The target was the peptidase subunit of HslVU (ClpYQ), an ATP-dependent protease, from Pseudomonadota. The site was a largely hydrophobic surface formed by two helices and neighboring loops, and the starting design was a helical minibinder of 69 residues.

Target sequence: MTVIAWDGRTLAADKRSINSGLARTVTKIYRVGDSVVAIAGNLDQGLLMVEWVRNGCNPETFPGSQRDKDDWATVVVADANGVRSYERTPYPIAVEDKFWAAGSGRDFALAAMHLGKSAIEAVQVACVFQSDCGNGCDSYEI

Starting binder: HRYRGRKLNREEYMEAFLLAILYMKRNPDATDDDVDRILDDYGFDDPRLRRRARRNARMLLAYNRAQAQ

Predicted starting complex, target first:
């Protein structure tokens, strides 16, 4: 339902959201100060987490949904200090790999980057081959 | 225990997928049987996993060549 790709320079994401079989174009990646933030999973929860990141990632104010597994999101933050993901807790998981991808389209995106493609091209590849990814690509360079 | 190891199966697929890609790039005339044999030799014992990896690798490489035109 989402593809996020990181190639060491650019964070990119697709723009497809499917609800009850209806595909819609949505924004999944945002500039937040000097950081870029991408969302996989529940978009409503992801947007709360984007605002949490804007407000400084204070663990005491984390908008977690630990009680309802259907409304959680993976949020990826990229900036000059590196790449990390937040999931169900306020504590980040560092992305140390040179190429990294998330979401339903990640296998094709990761393979594309191993073939020398950019993160943008990797998202485009995933959108060709994964039926639940598509509707365009947004990206930000770090 | 297979249920408990389902996540490992996905990682196995990704390894086979990348190996098929590498092999086909180095051996552009490789047949489906050639690729299947290489995957089997590297220990990817599930024929359905090998077929998926091989098919997706061929599709991705074909797409990549078309974009280079």
């Amino acid at each position: 339902m989402t593809v996020i790709a990181w190639d060491g320079r650019t964070l990119a994401a697709d723009k497809r959201s499917i609800n009850s079989g209806l595909a819609r174009t949505v924004t999944k990646i945002y500039r937040v100060g000097d950081s870029v933030v991408a969302i996989a999973g529940n978009l409503d929860q992801g947007l709360l987490m984007v605002e949490w990141v804007r407000n400084g990632c204070n663990p005491e104010t984390f908008p977690g949904s630990q009680r309802d597994k259907d409304d959680w999101a993976t949020v990826v933050v990229a900036d000059a200090n590196g790449v990390r993901s937040y999931e169900r807790t306020p504590y980040p998981i560092a992305v140390e790999d040179k190429f990294w991808a998330a979401g339903s389209g990640r296998d094709f995106a990761l393979a594309a980057m191993h073939l020398g493609k950019s993160a943008i091209e990797a998202v485009q590849v995933a959108c060709v081959f994964q039926s639940d990814c598509g509707n365009g690509c947004d990206s930000y360079e770090i | 225990h297979r249920y408990r190891g389902r996540k490992l199966n996905r990682e196995e697929y990704m390894e086979a997928f990348l190996l098929a890609i590498l092999y086909m790039k180095r051996n552009p005339d490789a047949t489906d049987d050639d690729v299947d044999r290489i995957l089997d030799d590297y220990g990817f014992d599930d024929p359905r996993l090998r077929r998926r990896a091989r098919r997706n690798a061929r599709m991705l490489l074909a797409y990549n060549r078309a974009q280079a035109q």

One target helix presented residues from Arg106 to Leu115, the other presented Val125, Val128 and Phe129, and Lys117 lay in the loop between them. Helix 1 of the binder ran along the first target helix, while binder helix 3 reached both. Each variant was made from the best design so far, called the reference, and compared with it. All structures and effects described here were computed, and none was confirmed by experiment.

For the variant with Tyr63 to Phe, in binder helix 3, predicted affinity declined. The tyrosine had rested against target Val125, Val128 and Phe129, but with phenylalanine the binder could not be placed with confidence. The mutation removed only a hydroxyl group, which suggested that this group mattered, although no hydrogen bond was seen that would explain why.

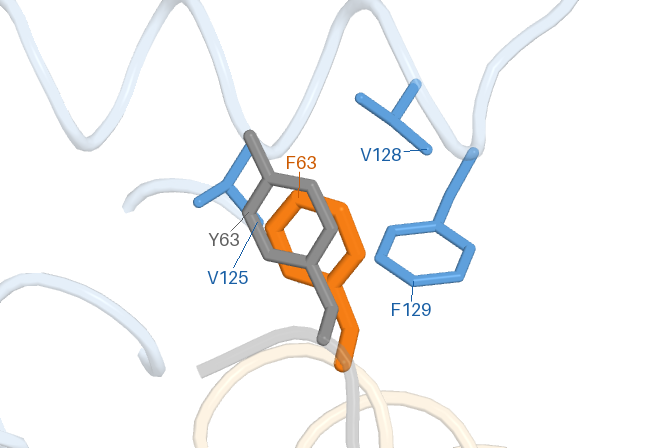
Tyr63 to Phe beside target Val125, Val128 and Phe129, with the old side chain in gray, the new one in orange and the target's residues in blue. Throughout, dashed lines are the polar contacts of just the one model drawn; the text follows the consensus of the predictions, so the two can differ.

When Ile21 to Trp and Asn64 to Arg were introduced together, the modelled complex was far weaker. Ile21, in binder helix 1, had touched target Leu115, and Asn64, in helix 3, had made a hydrogen bond to target Lys117. The variant had no reliable pose. Tryptophan may have been too bulky, or arginine may have been repelled by the lysine, but the two effects could not be separated.

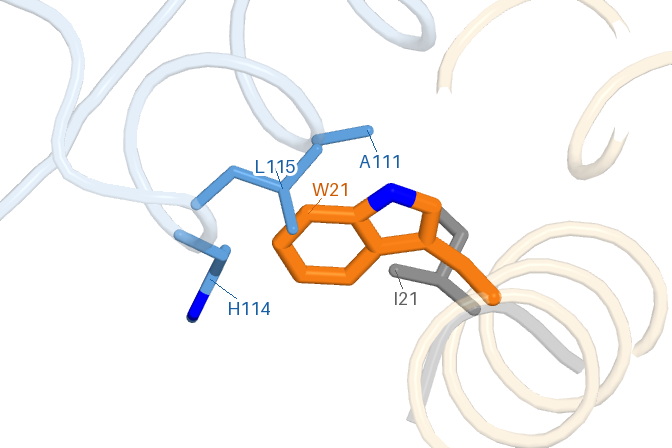
Ile21 to Trp, laid onto the reference pose, near target Ala111, His114 and Leu115.

With Asn56 to Tyr in helix 3, the binder was expected to bind far worse. The small, polar asparagine had lain against target Phe108, and no dependable binding position emerged once it was replaced. Aromatic rings often pair well, but they need room to do so, which this position may have lacked.

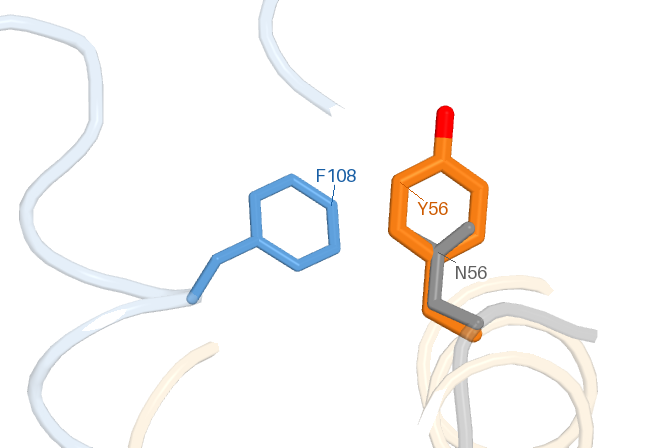
Asn56 to Tyr beside target Phe108.

Against the reference, Met14 to Asp was predicted to give a far poorer binder. From helix 1, the methionine had reached across target Asp107, Leu110 and Ala111, whereas the variant's placement was uncertain. Aspartate probably carried two costs, removing a hydrophobic contact and bringing a negative charge close to that of Asp107.

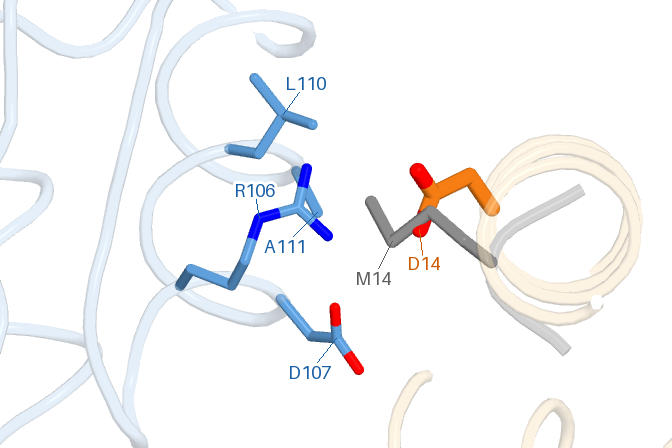
Met14 to Asp near target Arg106, Asp107, Leu110 and Ala111.

Asn56 to Trp seemed to diminish computed affinity greatly. Where asparagine had met target Phe108, tryptophan left the binder without a convincing pose. As with tyrosine, the likely difficulty was fitting a large, rigid ring into a space suited to a short side chain.

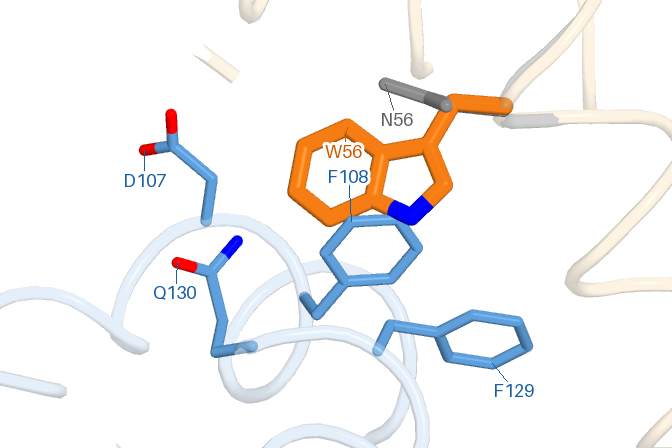
Asn56 to Trp, laid onto the reference pose, near target Asp107, Phe108, Phe129 and Gln130.

Set beside the reference, still the starting design, the Asn64 to Phe variant was predicted to bind far more tightly. It gave up the hydrogen bond to target Lys117 and instead packed against Leu115, Lys117 and Val125. A hydrogen bond near the surface competes with water and can be worth little, so covering nonpolar surface between the two target helices was plausibly the better trade. This variant became the reference.

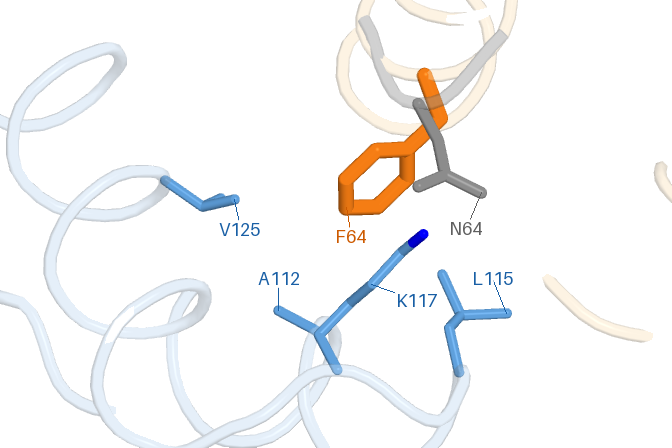
Asn64 to Phe among target Ala112, Leu115, Lys117 and Val125.

For the variant combining Glu12 to Asp and Met14 to Leu, both in helix 1, modelled affinity fell. Neither residue at binder position 12 made lasting contact with the target. Leu14 kept methionine's contacts with target Asp107 and Leu110 but lost Ala111, which binder Ile21 now touched. The shorter reach of leucine was a reasonable suspect, though a contribution from position 12 could not be excluded.

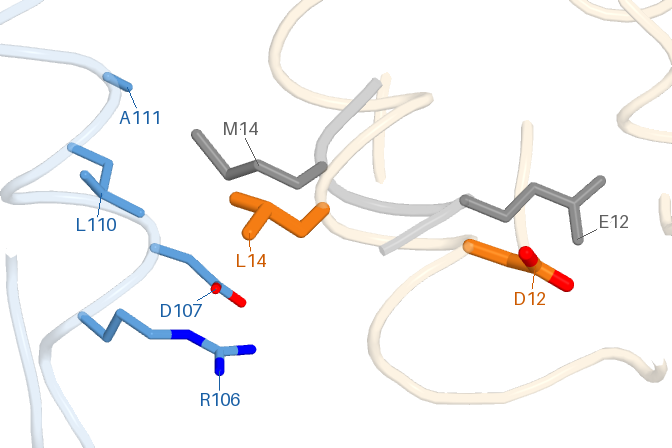
Met14 to Leu and Glu12 to Asp, with target Arg106, Asp107, Leu110 and Ala111.

When Tyr63 to Leu was introduced, the predicted complex was much weaker. In the reference, the tyrosine lay against target Val128 and Phe129, while leucine reached only Phe129. Hydrophobic character alone was apparently not enough here, and the length and flat face of tyrosine may have been needed to span this part of the target helix.

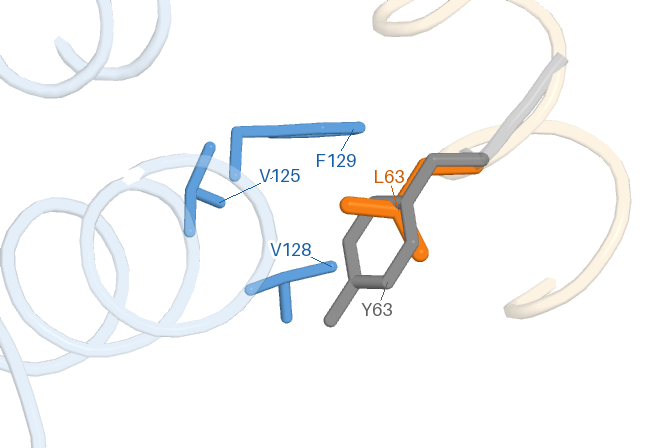
Tyr63 to Leu beside target Val125, Val128 and Phe129.

With Met59 to Gln in helix 3, the binder was expected to bind about equally well. Both side chains rested on target Phe129. Glutamine is more polar than methionine but similar in length and flexibility, so shape may have counted for more than polarity. The mutation was not carried forward.

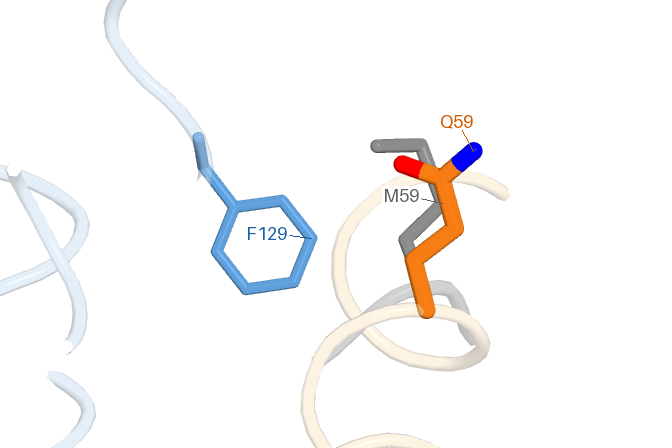
Met59 to Gln beside target Phe129.

Relative to the reference, Tyr63 to Asn was predicted to leave a much poorer binder. The ring that had covered target Val128 and Phe129 was gone, and the complex could no longer be modelled reliably. A short polar side chain, it appeared, could not stand in for tyrosine's combination of ring and hydroxyl.

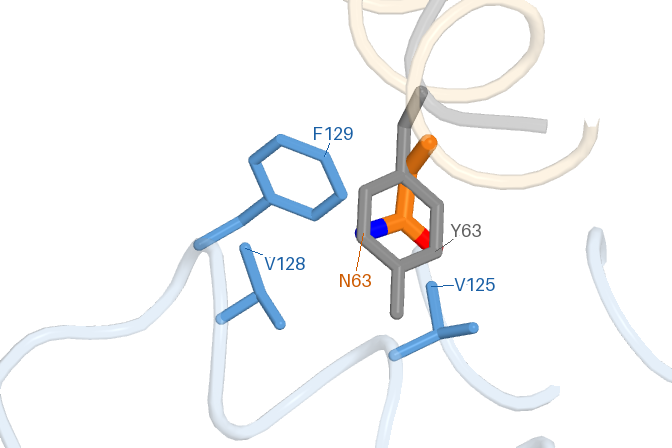
Tyr63 to Asn beside target Val125, Val128 and Phe129.

Met14 to Phe, made together with Asp34 to Glu, seemed to enhance computed affinity. Phenylalanine kept the contacts with target Asp107, Leu110 and Ala111 and added His114, although binder Leu18 lost touch with Ala111. Position 34, in binder helix 2, had no stable target contact before or after. Broader packing by the ring was the more likely explanation, but neither mutation was tested alone. Both passed into the new reference.

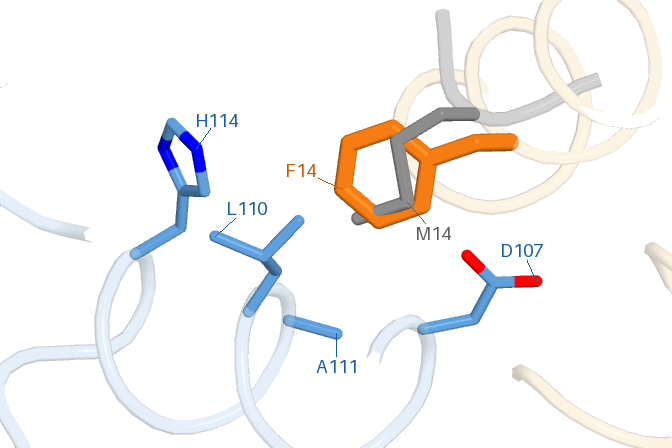
Met14 to Phe among target Asp107, Leu110, Ala111 and His114.

Compared with that reference, the Leu22 to Asp variant was predicted to bind more tightly. The leucine, in helix 1, had made no persistent contact with the target, whereas aspartate formed a hydrogen bond to target His114. A carboxylate is a good partner for histidine, and this one was added without replacing a residue that packed on the target, which may explain the gain.

Other contacts shifted too. Binder Leu18 and Leu61 picked up target Ala111 and Leu115, respectively, while binder Tyr13 and Leu60 lost target Asp107 and Phe108. Binder Arg10 also lost a hydrogen bond to the backbone of target Gly103. Asp22 was kept, joining Phe14, Glu34 and Phe64 in the reference.

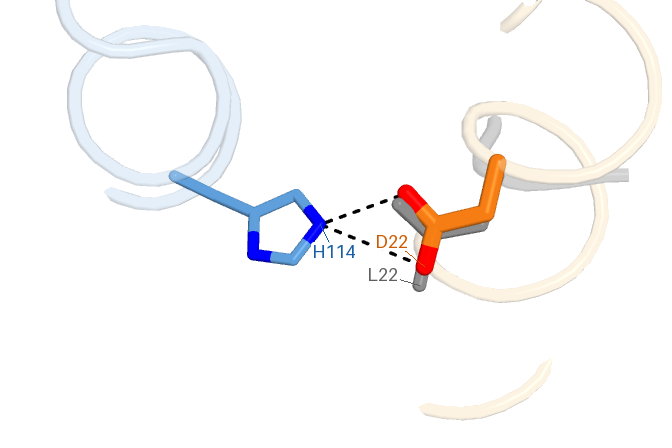
Leu22 to Asp beside target His114.

For the variant pairing Leu60 to Asp with Phe64 to Asp, predicted affinity dropped steeply. Between them, these helix 3 residues had covered target Ala111, Ala112, Leu115, Lys117 and Val125, and without them no trustworthy pose was found. Burying two carboxylates against a mostly nonpolar patch would mean stripping them of water, a cost that nearby Lys117 presumably could not repay. The share due to each mutation remained unknown.

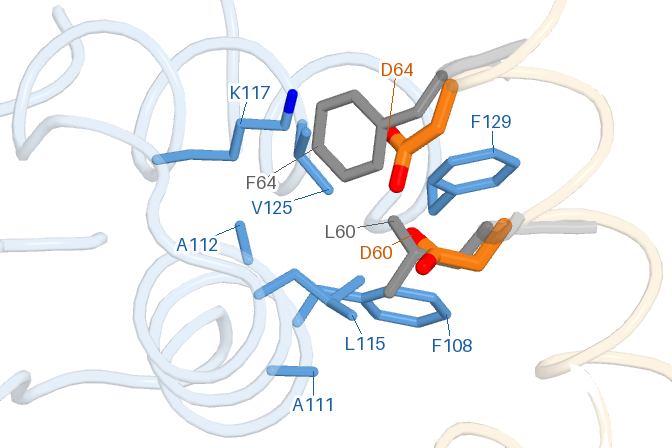
Leu60 to Asp and Phe64 to Asp, laid onto the reference pose, with target residues including Ala111, Ala112, Leu115, Lys117 and Val125.

When Asn56 to Met was introduced, the computed complex was weaker. Methionine still touched target Phe108, but binder Leu60 lost its contact with target Val125. The penalty was milder than those of the rings tried in the starting design, consistent with a cramped position where a flexible chain could partly adapt yet still disturb neighboring packing.

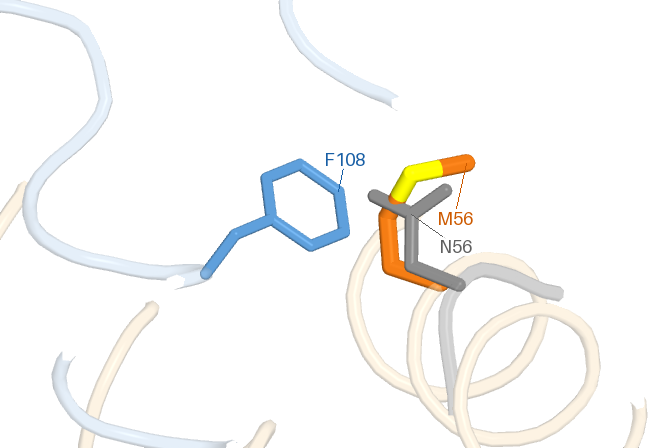
Asn56 to Met beside target Phe108.

With Phe64 to Leu, the binder was expected to bind about as well as before. Phenylalanine had contacted target Ala112, Leu115, Lys117 and Val125, while leucine kept only Lys117, and binder Leu60 and Leu61 both lost target Leu115. These thinner contacts did not explain the unchanged outcome, which hinted that a sizeable hydrophobic residue could serve here without being aromatic. The reference retained Phe64.

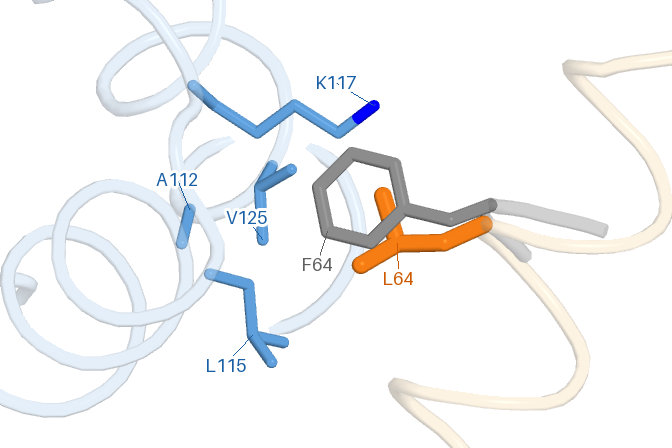
Phe64 to Leu among target Ala112, Leu115, Lys117 and Val125.

Against the reference, Phe14 to Leu combined with Ile21 to Val was predicted to give a poorer binder. Binder position 14 still met target Asp107 and Leu110, and position 21 still met Leu115. Elsewhere, binder Arg10 stopped packing against target Arg106, binder Tyr13 and Phe17 gained target Asp107, and binder Leu60 gained target Phe108. The smaller side chains may have filled the interface less snugly, but the contacts gave no clear cause and singled out neither mutation.

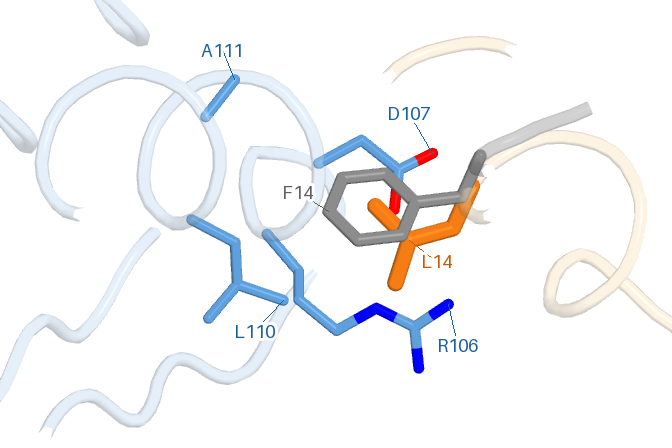
Phe14 to Leu near target Arg106, Asp107, Leu110 and Ala111.

Leu18 to Asn, together with Met59 to Trp, seemed to diminish modelled affinity sharply. In helix 1, Leu18 had packed against target Ala111 and His114, whereas asparagine only grazed Ala111. Tryptophan kept methionine's contact with target Phe129. Binder Leu60 gained target Phe108, and binder Arg10 lost a hydrogen bond to the backbone of target Ser104. Lost hydrophobic packing at position 18 was a plausible cause, although the bulk of tryptophan could also have contributed.

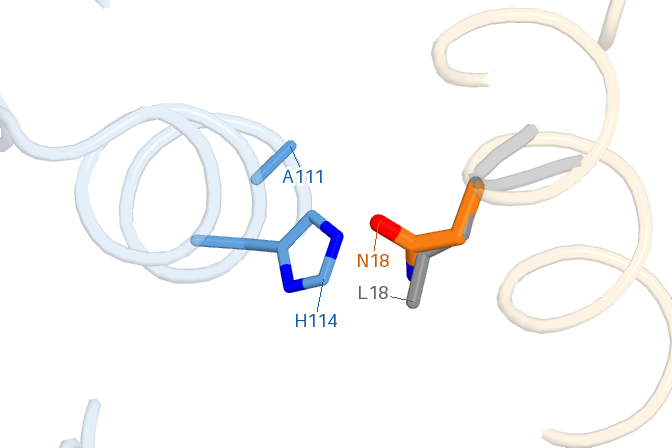
Leu18 to Asn beside target Ala111 and His114.

Set against the reference, the Phe14 to Lys variant was predicted to bind more weakly. Phenylalanine had touched target Asp107 and Leu110, while lysine kept only Leu110 and formed no salt bridge with Asp107. Binder Tyr13 and Phe17 gained contact with that aspartate, and binder Ile21 with target Ala111, without making up the difference. Despite the negative charge nearby, this position appeared to favor nonpolar packing over an opposite charge.

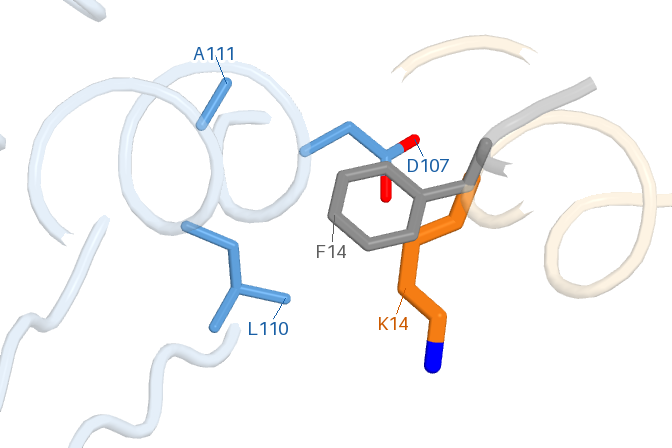
Phe14 to Lys near target Asp107, Leu110 and Ala111.

The best design overall carried Met14 to Phe, Leu22 to Asp, Asp34 to Glu and Asn64 to Phe. It was predicted to bind far better than the starting design, and its interface was modelled with confidence.

Final binder: HRYRGRKLNREEYFEAFLLAIDYMKRNPDATDDEVDRILDDYGFDDPRLRRRARRNARMLLAYFRAQAQ

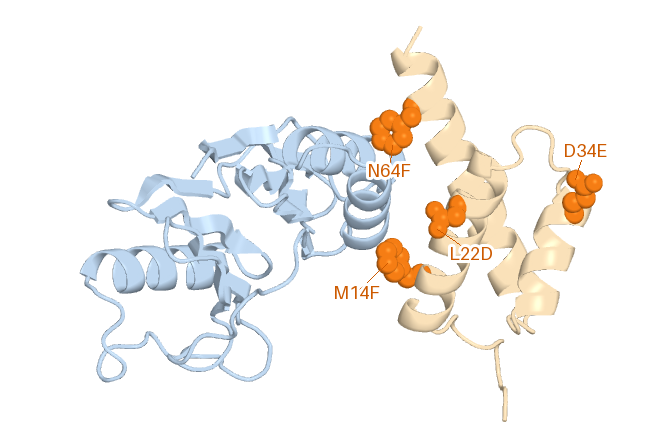
The whole final complex, with the target in pale blue, the binder in pale orange and the side chains that differ from the start as orange spheres.

Taken together, the predictions favored a binder that covered the target's nonpolar surface with two helices. On binder helix 3, they called for a sizeable hydrophobic residue at position 64, near target Leu115, Lys117 and Val125, where phenylalanine and leucine fared about equally. Tyrosine was preferred at position 63, against target Val125, Val128 and Phe129, over every replacement tried. Binder Leu60 bridged the two target helices, position 56 did best with the small asparagine beside target Phe108, and position 59 accepted methionine or glutamine.

On binder helix 1, the favored design had phenylalanine at position 14, over target Asp107 and Leu110, hydrophobic Leu18 and Ile21, and an aspartate at position 22 to hydrogen bond with target His114. Binder Arg10 added a salt bridge to target Asp107 and a hydrogen bond to the backbone of Ser104, and binder Phe17, Lys25 and Leu61 added packing, though these four were never varied. The predictions argued against larger side chains at position 56, either charge at position 14, any trimming of Tyr63, and a pair of acidic residues at positions 60 and 64.